Target, a DNA-binding protein or one domain of it: MSENAQFDFKKAWLALTPDERERFAVEAGTTAHYIQTHLTGKRKMPGKRVMDGLYKASRARKWVRTKPELVTFFYS

Starting binder, a nanobody (VHH): QVQLVETGGGLVQPGGSLRLSCTASGFTLGGGYNNWVRQAPGKGLEWLSSISDDDDDTLYADSVKGRFTISRDNAKNTLYLQMNSLQPDDTAVYFCAKSDEEDDDSATIYWGQGTQVTVSS

Folding the sequences together gives this model.
Amino acid sequence: MSENAQFDFKKAWLALTPDERERFAVEAGTTAHYIQTHLTGKRKMPGKRVMDGLYKASRARKWVRTKPELVTFFYS
Amino acid sequence: QVQLVETGGGLVQPGGSLRLSCTASGFTLGGGYNNWVRQAPGKGLEWLSSISDDDDDTLYADSVKGRFTISRDNAKNTLYLQMNSLQPDDTAVYFCAKSDEEDDDSATIYWGQGTQVTVSS
């Protein structure tokens, strides 16, 4: 069933264990510290390189079906 | 000095079209994502579209896909949003935004002042 609600990256990220967050960050090509400190609170908007990495890691976990779903979280 | 300036907003009838422009000064739009975001009265921000260095790498929110087209003119350092089939729900302040991406993972967001688009009979 497709979700009509906007994807909540912060919620999904905070539900991960510390080890899972590290693995996510490695797959995304960044660090868990960067994600936690700057991205979950939306203090920074990911650039293309980081966004592509976040999408890859998010897709592997089936958090989103499309890249726009992920981008919408960071800009909304 | 780094600045983004949006122009091209205005009043348009339902079904009409507008083309927004966003000109950057003090930096080059060609790096990272160049974005359009809007804010309707009393609402939060809504991301609409992004374009990267590769013009084939464009993204659209479902709400505007097929109606809006993002483009960029690197020679003019200007980002565009062509908006067609406008409806009253498209009434908002439209902002361009640039994520400035560096090799060190740093992302700084630059925002324009916004331009008002009003769709009304």

The site combined a mostly hydrophobic surface (target M45, P46, M51, P68, V71 and Y75) with several positive charges (target K44, K48, R49 and K67). Residues are numbered sequentially along each chain, not by an antibody scheme. All structures and effects on binding described here were computed, and none was measured at the bench.

In the starting model, binder Y33 and N35 in CDR1 and W47 in the framework covered much of the hydrophobic surface. In CDR2, S52, D57 and L59 met target K48, K67 and P68, while CDR3 ran along the target stretch from K44 to V50. Each variant was built on and compared with the template, the best design up to that point, and its changes were carried forward only if it improved on that template.

The first variant, N35F+I109L, was predicted to weaken binding. Binder N35 had hydrogen-bonded to target Y75, and I109 in CDR3 had rested against target M45. Phenylalanine offered no equivalent hydrogen bond, and leucine shifted the branch point of its side chain. The variant could not be placed reliably on the target, so its own contacts were unknown.

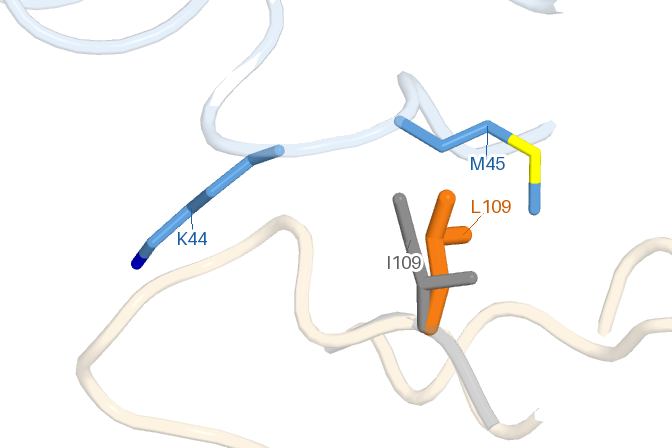
I109L is overlaid on the template's pose near target K44 and M45, with the old side chain gray, the new one orange and target residues blue. Dashes in these pictures mark polar contacts in a single prediction; only those that persist from model to model count as bonds in the text.

N35M+S52D was inferior by the score. In the template, binder N35 lay against target Y75 and binder S52 against target K48. An aspartate beside a lysine might have formed a salt bridge, but no dependable binding geometry emerged, and any benefit could not be separated from the loss of the asparagine.

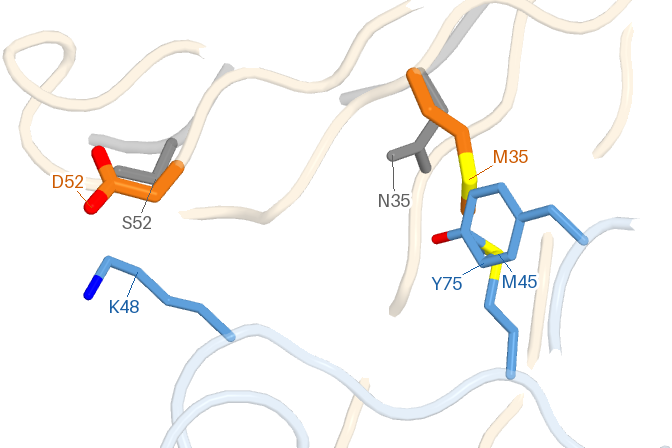
N35M+S52D is overlaid on the template's pose beside target M45, K48 and Y75.

N35L+D105M was disfavored by the calculation. Binder D105 in CDR3 had formed a salt bridge with target R49 and a backbone hydrogen bond to target Y34. Methionine removed the charge, and leucine removed the amide that had bonded to target Y75. Either loss could have contributed, and the variant's placement was uncertain.

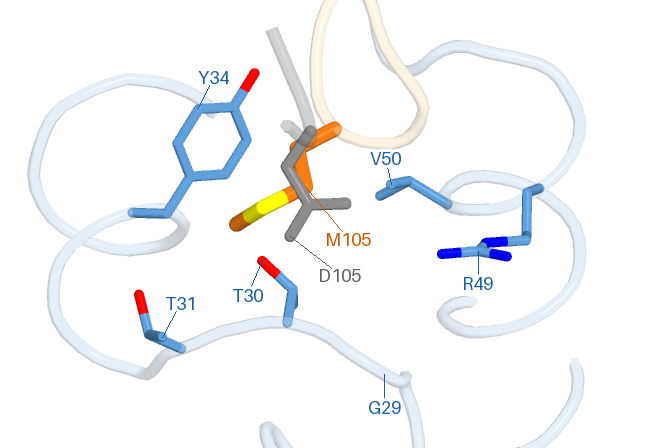
D105M is shown with target residues including Y34, R49 and V50.

S99T+E101Q left predicted binding about the same. In CDR3, S99 had only grazed the target, whereas T99 touched target M45 and hydrogen-bonded to Y75. Binder E101 had hydrogen-bonded to the backbone of target K48, R49 and V50, while Q101 bonded to that of G47. The salt bridge from binder D105 to target R49 also disappeared. Gains and losses apparently cancelled, and the template stood.

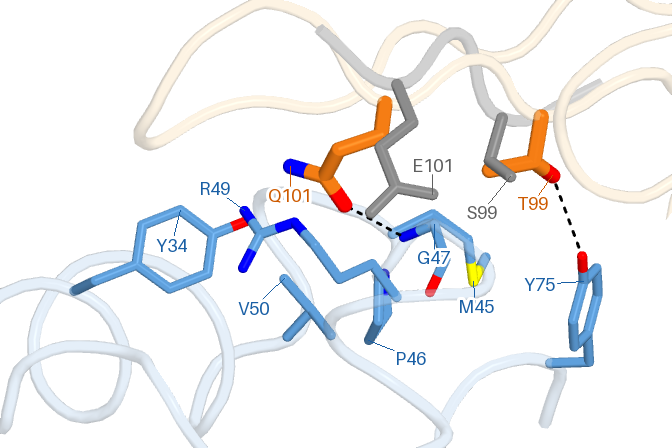
S99T+E101Q appears with target M45, G47, R49, V50 and Y75.

S52R+I109Q was predicted to bind worse, and its orientation on the target was unresolved. Arginine put a long, positive side chain where a small serine had touched target K48, inviting repulsion. Glutamine put a polar amide where isoleucine had met target M45. Both were plausible mismatches.

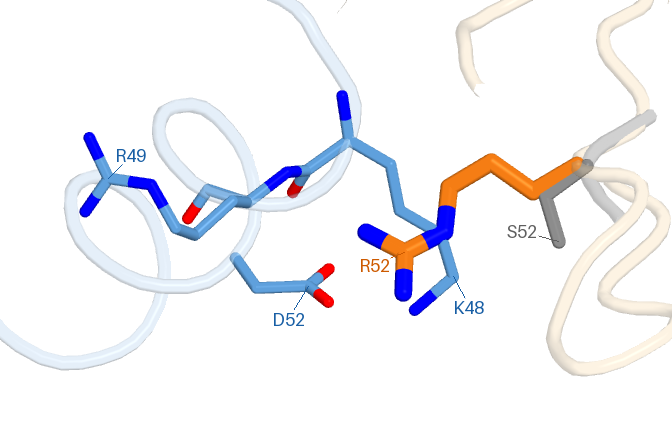
S52R is superimposed on the template's pose near target K48, R49 and D52.

With N35V+I109Y, predicted binding was weaker. Valine could not reproduce the hydrogen bond to target Y75, and tyrosine may have been too bulky for the place isoleucine occupied beside target M45. No trustworthy model of the complex was obtained to check either idea.

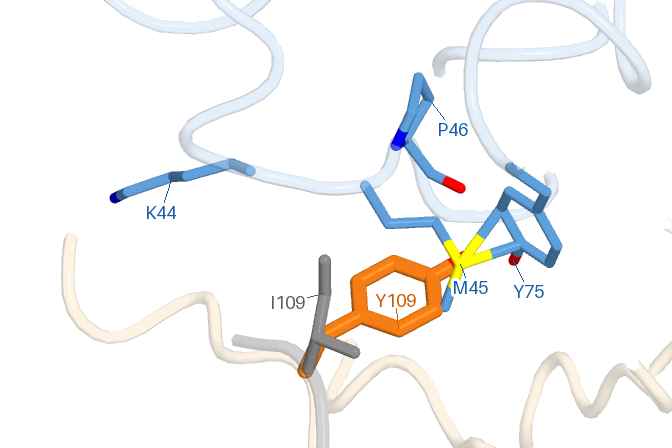
I109Y is laid onto the template's pose among target K44, M45, P46 and Y75.

D104S+A107D was favored by the calculation and became the template. Neither residue at binder position 104 held a steady contact. Binder A107 had touched target P46, whereas D107 lay against target K44 and formed a salt bridge with it. This new charge pair in CDR3 was the likeliest source of the gain, although the changes were not tested apart. The bridge from binder D105 to target R49 was lost.

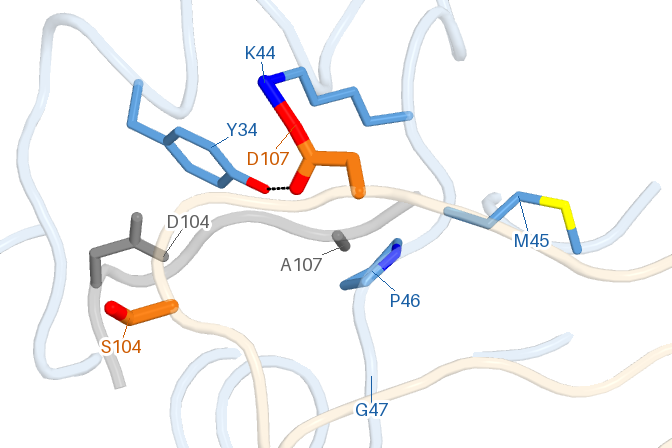
D104S+A107D is shown with target Y34, K44, M45, P46 and G47.

G32E+L59V was predicted to weaken binding greatly. Binder G32 in CDR1 had just brushed target K48, and L59 had rested on target K67 and P68. The shorter valine may have fallen out of reach, or replacing glycine may have strained the loop, but the complex was too uncertain to tell.

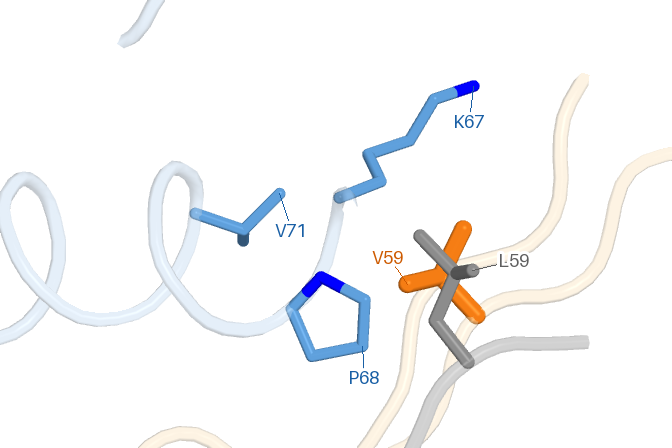
L59V appears beside target K67, P68 and V71.

D56G+D107A was inferior by the score and gave no well-defined complex. Binder D56 in CDR2 had made no lasting contact, while the return to alanine removed the carboxylate that paired with target K44. The result fitted a useful role for that pair, though glycine might also have loosened CDR2.

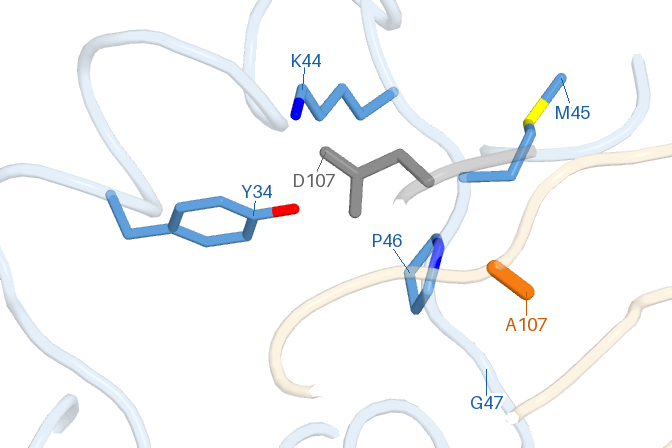
D107A is drawn with target Y34, K44, M45, P46 and G47.

S52G+D107G was strongly disfavored by the calculation. The glycines eliminated the side chains that had met target K48 and K44, and they added backbone freedom to both CDR2 and CDR3. Lost contacts and greater flexibility could each explain why no reliable arrangement was found.

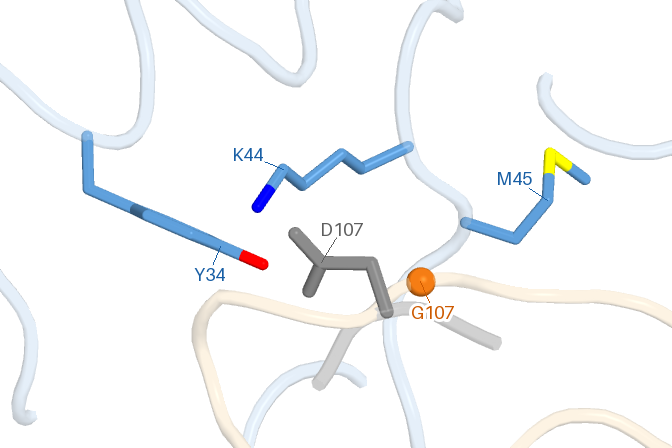
D107G is shown near target Y34, K44 and M45.

N35I+L59D was predicted to bind far worse, with no credible placement. In this template, binder N35 touched target Y75 without a hydrogen bond, so isoleucine may simply have had an unsuitable shape. Aspartate offered a charge near target K67, but gave up the nonpolar surface with which L59 had covered that lysine and target P68.

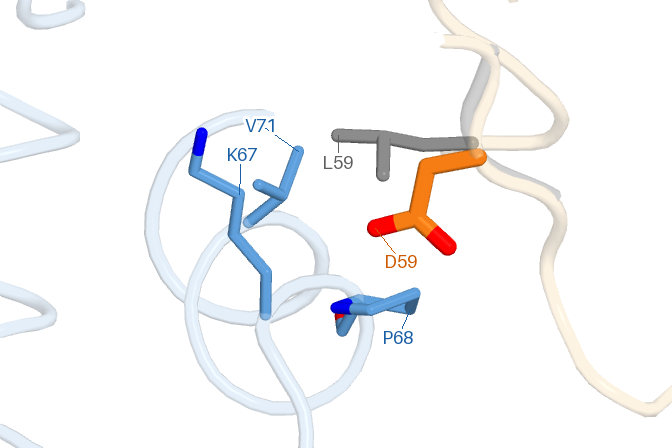
L59D is overlaid on the template's pose beside target K67, P68 and V71.

D53I+S99Q was predicted to strengthen binding, and both changes were carried forward. Binder position 53 had no stable contact before or after. Where S99 had scarcely reached the target, Q99 hydrogen-bonded to the backbone of target M45 and P46 and to Y75, and lay against M45 and G47. The longer side chain, able both to donate and to accept hydrogen bonds, probably accounted for much of the gain, though it was not tested alone. Elsewhere, binder D55 gained contact with target K48, and binder N35 lost contact with target Y75.

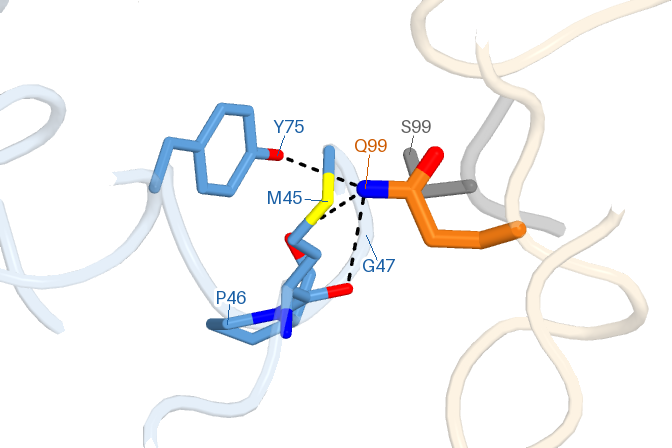
S99Q appears with target M45, P46, G47 and Y75.

Y33W+E101D was far inferior by the score. Binder Y33 had nestled among target K48, M51 and Y75, while binder E101 no longer held a steady contact. The larger indole may not have fitted the tyrosine's space, although the variant could not be positioned well enough to show this.

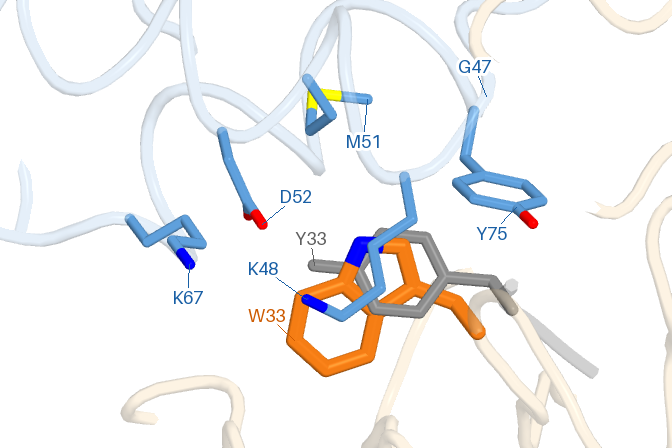
Y33W is shown among target G47, K48, M51, D52, K67 and Y75.

For D105G+S106G, predicted binding was weaker. Neither binder residue had a persistent contact in the template, and the glycines only skimmed target V50 and G47. The losses appeared in CDR2, where D55 and D57 drew away from target K48 and the D57 salt bridge to it broke. The local contacts did not explain this, though a more flexible CDR3 might have shifted the binder.

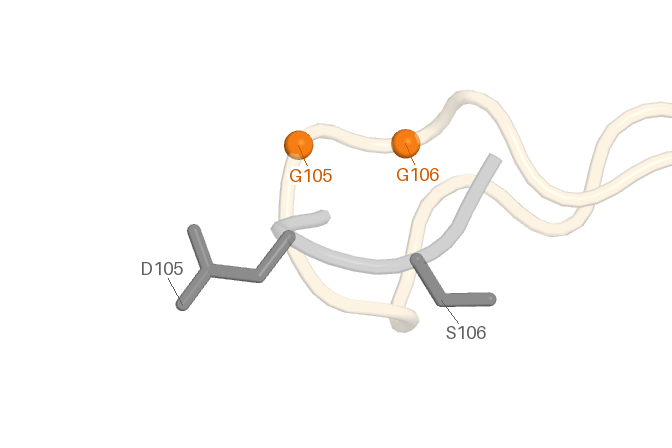
D105G+S106G is shown with the template laid onto the variant's pose and no target residue near enough to draw.

D57E+S104D was superior by the score and became the template. Binder E57 kept the salt bridges to target K48 and K67 and remained near the like charge of target D52, but now leaned on K67 instead of K48. Binder D104, restored to its starting identity, lay against target R49 and formed a salt bridge, where serine had made no steady contact. Binder D55 ceased to pack against target K48. The longer reach of glutamate, the added charge pair or both may have helped.

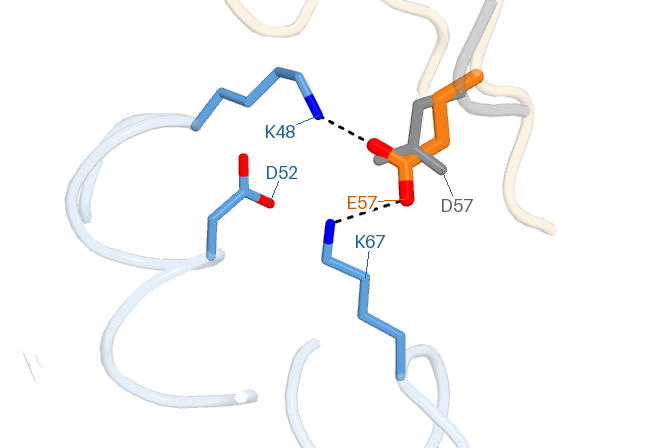
D57E appears with target K48, D52 and K67.

Y33E+N35R was predicted to weaken binding sharply, and no convincing complex formed in the model. Binder Y33 had contacted target K48, M51 and Y75 and hydrogen-bonded to K67, while binder N35 had touched target M45 and Y75. The changes removed an aromatic ring and brought charges to a largely nonpolar patch, where shedding their water would probably have been costly.

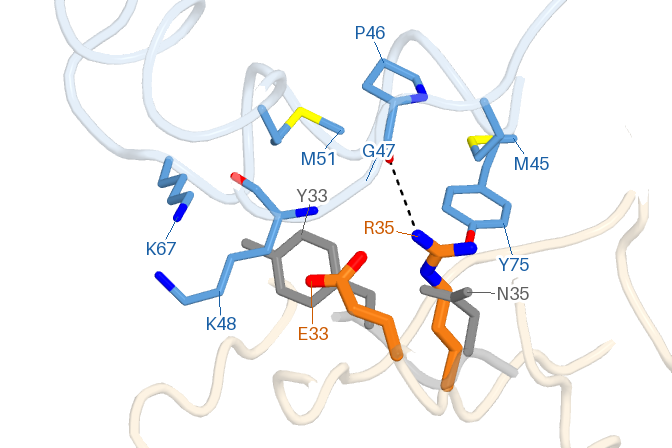
Y33E+N35R is drawn with target residues including M45, K48, M51, K67 and Y75.

Y33W+S106G was heavily disfavored by the calculation. Binder W33 touched target G47 and K48 but lacked the tyrosine's contacts with M51 and Y75 and its hydrogen bond to K67. Binder position 106 still had no steady partner. Links from binder N35, W47 and D104 to target M45, S76 and R49, respectively, were also lost. Both variants containing W33 fared very poorly, suggesting that tryptophan fitted badly, although each carried another change.

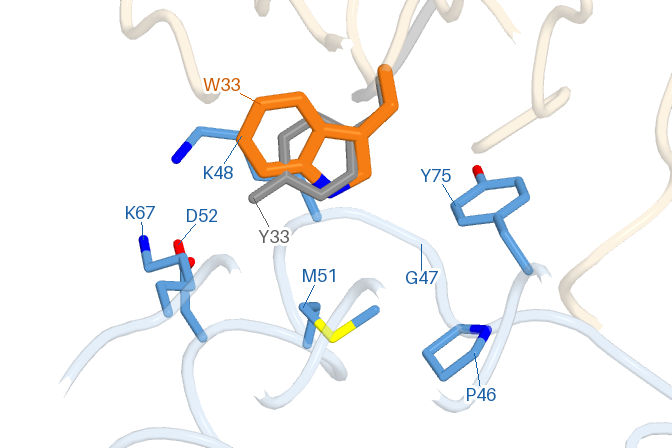
Y33W appears with target P46, G47, K48, M51, D52, K67 and Y75.

With D55Y+E57D, predicted binding was much weaker. In the template, binder D55 had a salt bridge to target K48, and binder E57 bridged to both K48 and K67. Removing one acid and shortening the other presumably impaired the match to these lysines, but the new contacts could not be established.

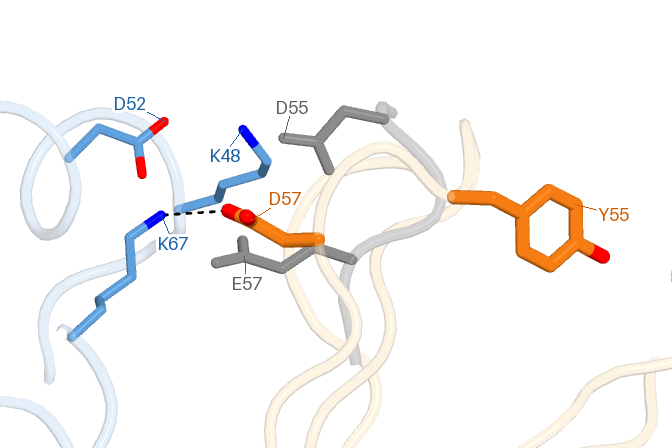
D55Y+E57D is shown beside target K48, D52 and K67.

E57D+A97Y was predicted to bind far worse. Binder D57 retained both salt bridges but rested on target K48 rather than K67. At the base of CDR3, A97 had barely reached target M45, whereas Y97 pressed against M45 and Y75. Binder D104 gained contact with target Y34, but binder N35 and Q99 both lost their packing against target M45. The ring may thus have displaced useful neighbors, though a cost from the shorter acid could not be excluded.

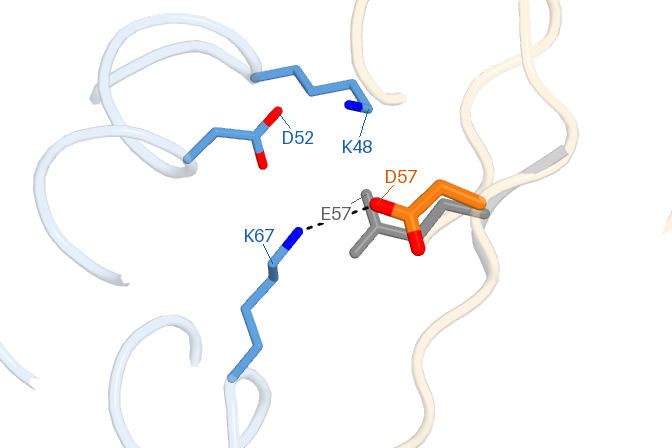
E57D is drawn with target K48, D52 and K67.

The best design was the template produced by D57E+S104D. It differed from the start by D53I+D57E+S99Q+A107D, was predicted to bind far better, and had a confidently modelled interface.

Final binder: QVQLVETGGGLVQPGGSLRLSCTASGFTLGGGYNNWVRQAPGKGLEWLSSISIDDDETLYADSVKGRFTISRDNAKNTLYLQMNSLQPDDTAVYFCAKQDEEDDDSDTIYWGQGTQVTVSS

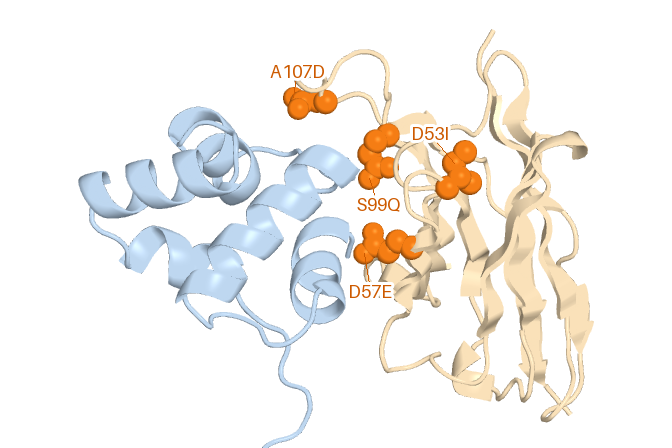
The final complex is shown with the target pale blue, the binder pale orange and side chains that differ from the start as orange spheres.

The predictions favored a binder that fitted the target's hydrophobic surface closely and met its basic residues with acids. Binder Y33 lay on target K48, M51 and Y75, and framework W47 covered target P68, V71, T72 and Y75. Binder L59 supplied nonpolar contact with target K67 and P68, as binder I109 and W111 did with target M45. Amides suited binder positions 35 and 99, with glutamine at 99 long enough to bond to the target backbone. Binder D55 and E57 paired with the target lysines, small S52 sat against target K48, and binder D104 paired with target R49. Binder D107 had bridged to target K44 when introduced, but neither it nor I53 was among the final contacts, and W47 and W111 were never varied.

The calculations disfavored variants with tryptophan or glutamate at binder position 33, hydrophobic residues or arginine at 35, a bulky ring at 97, replacements of S52, L59 or I109, or new glycines in the loops. Because all changes came in pairs, these preferences remained inferences about the individual positions.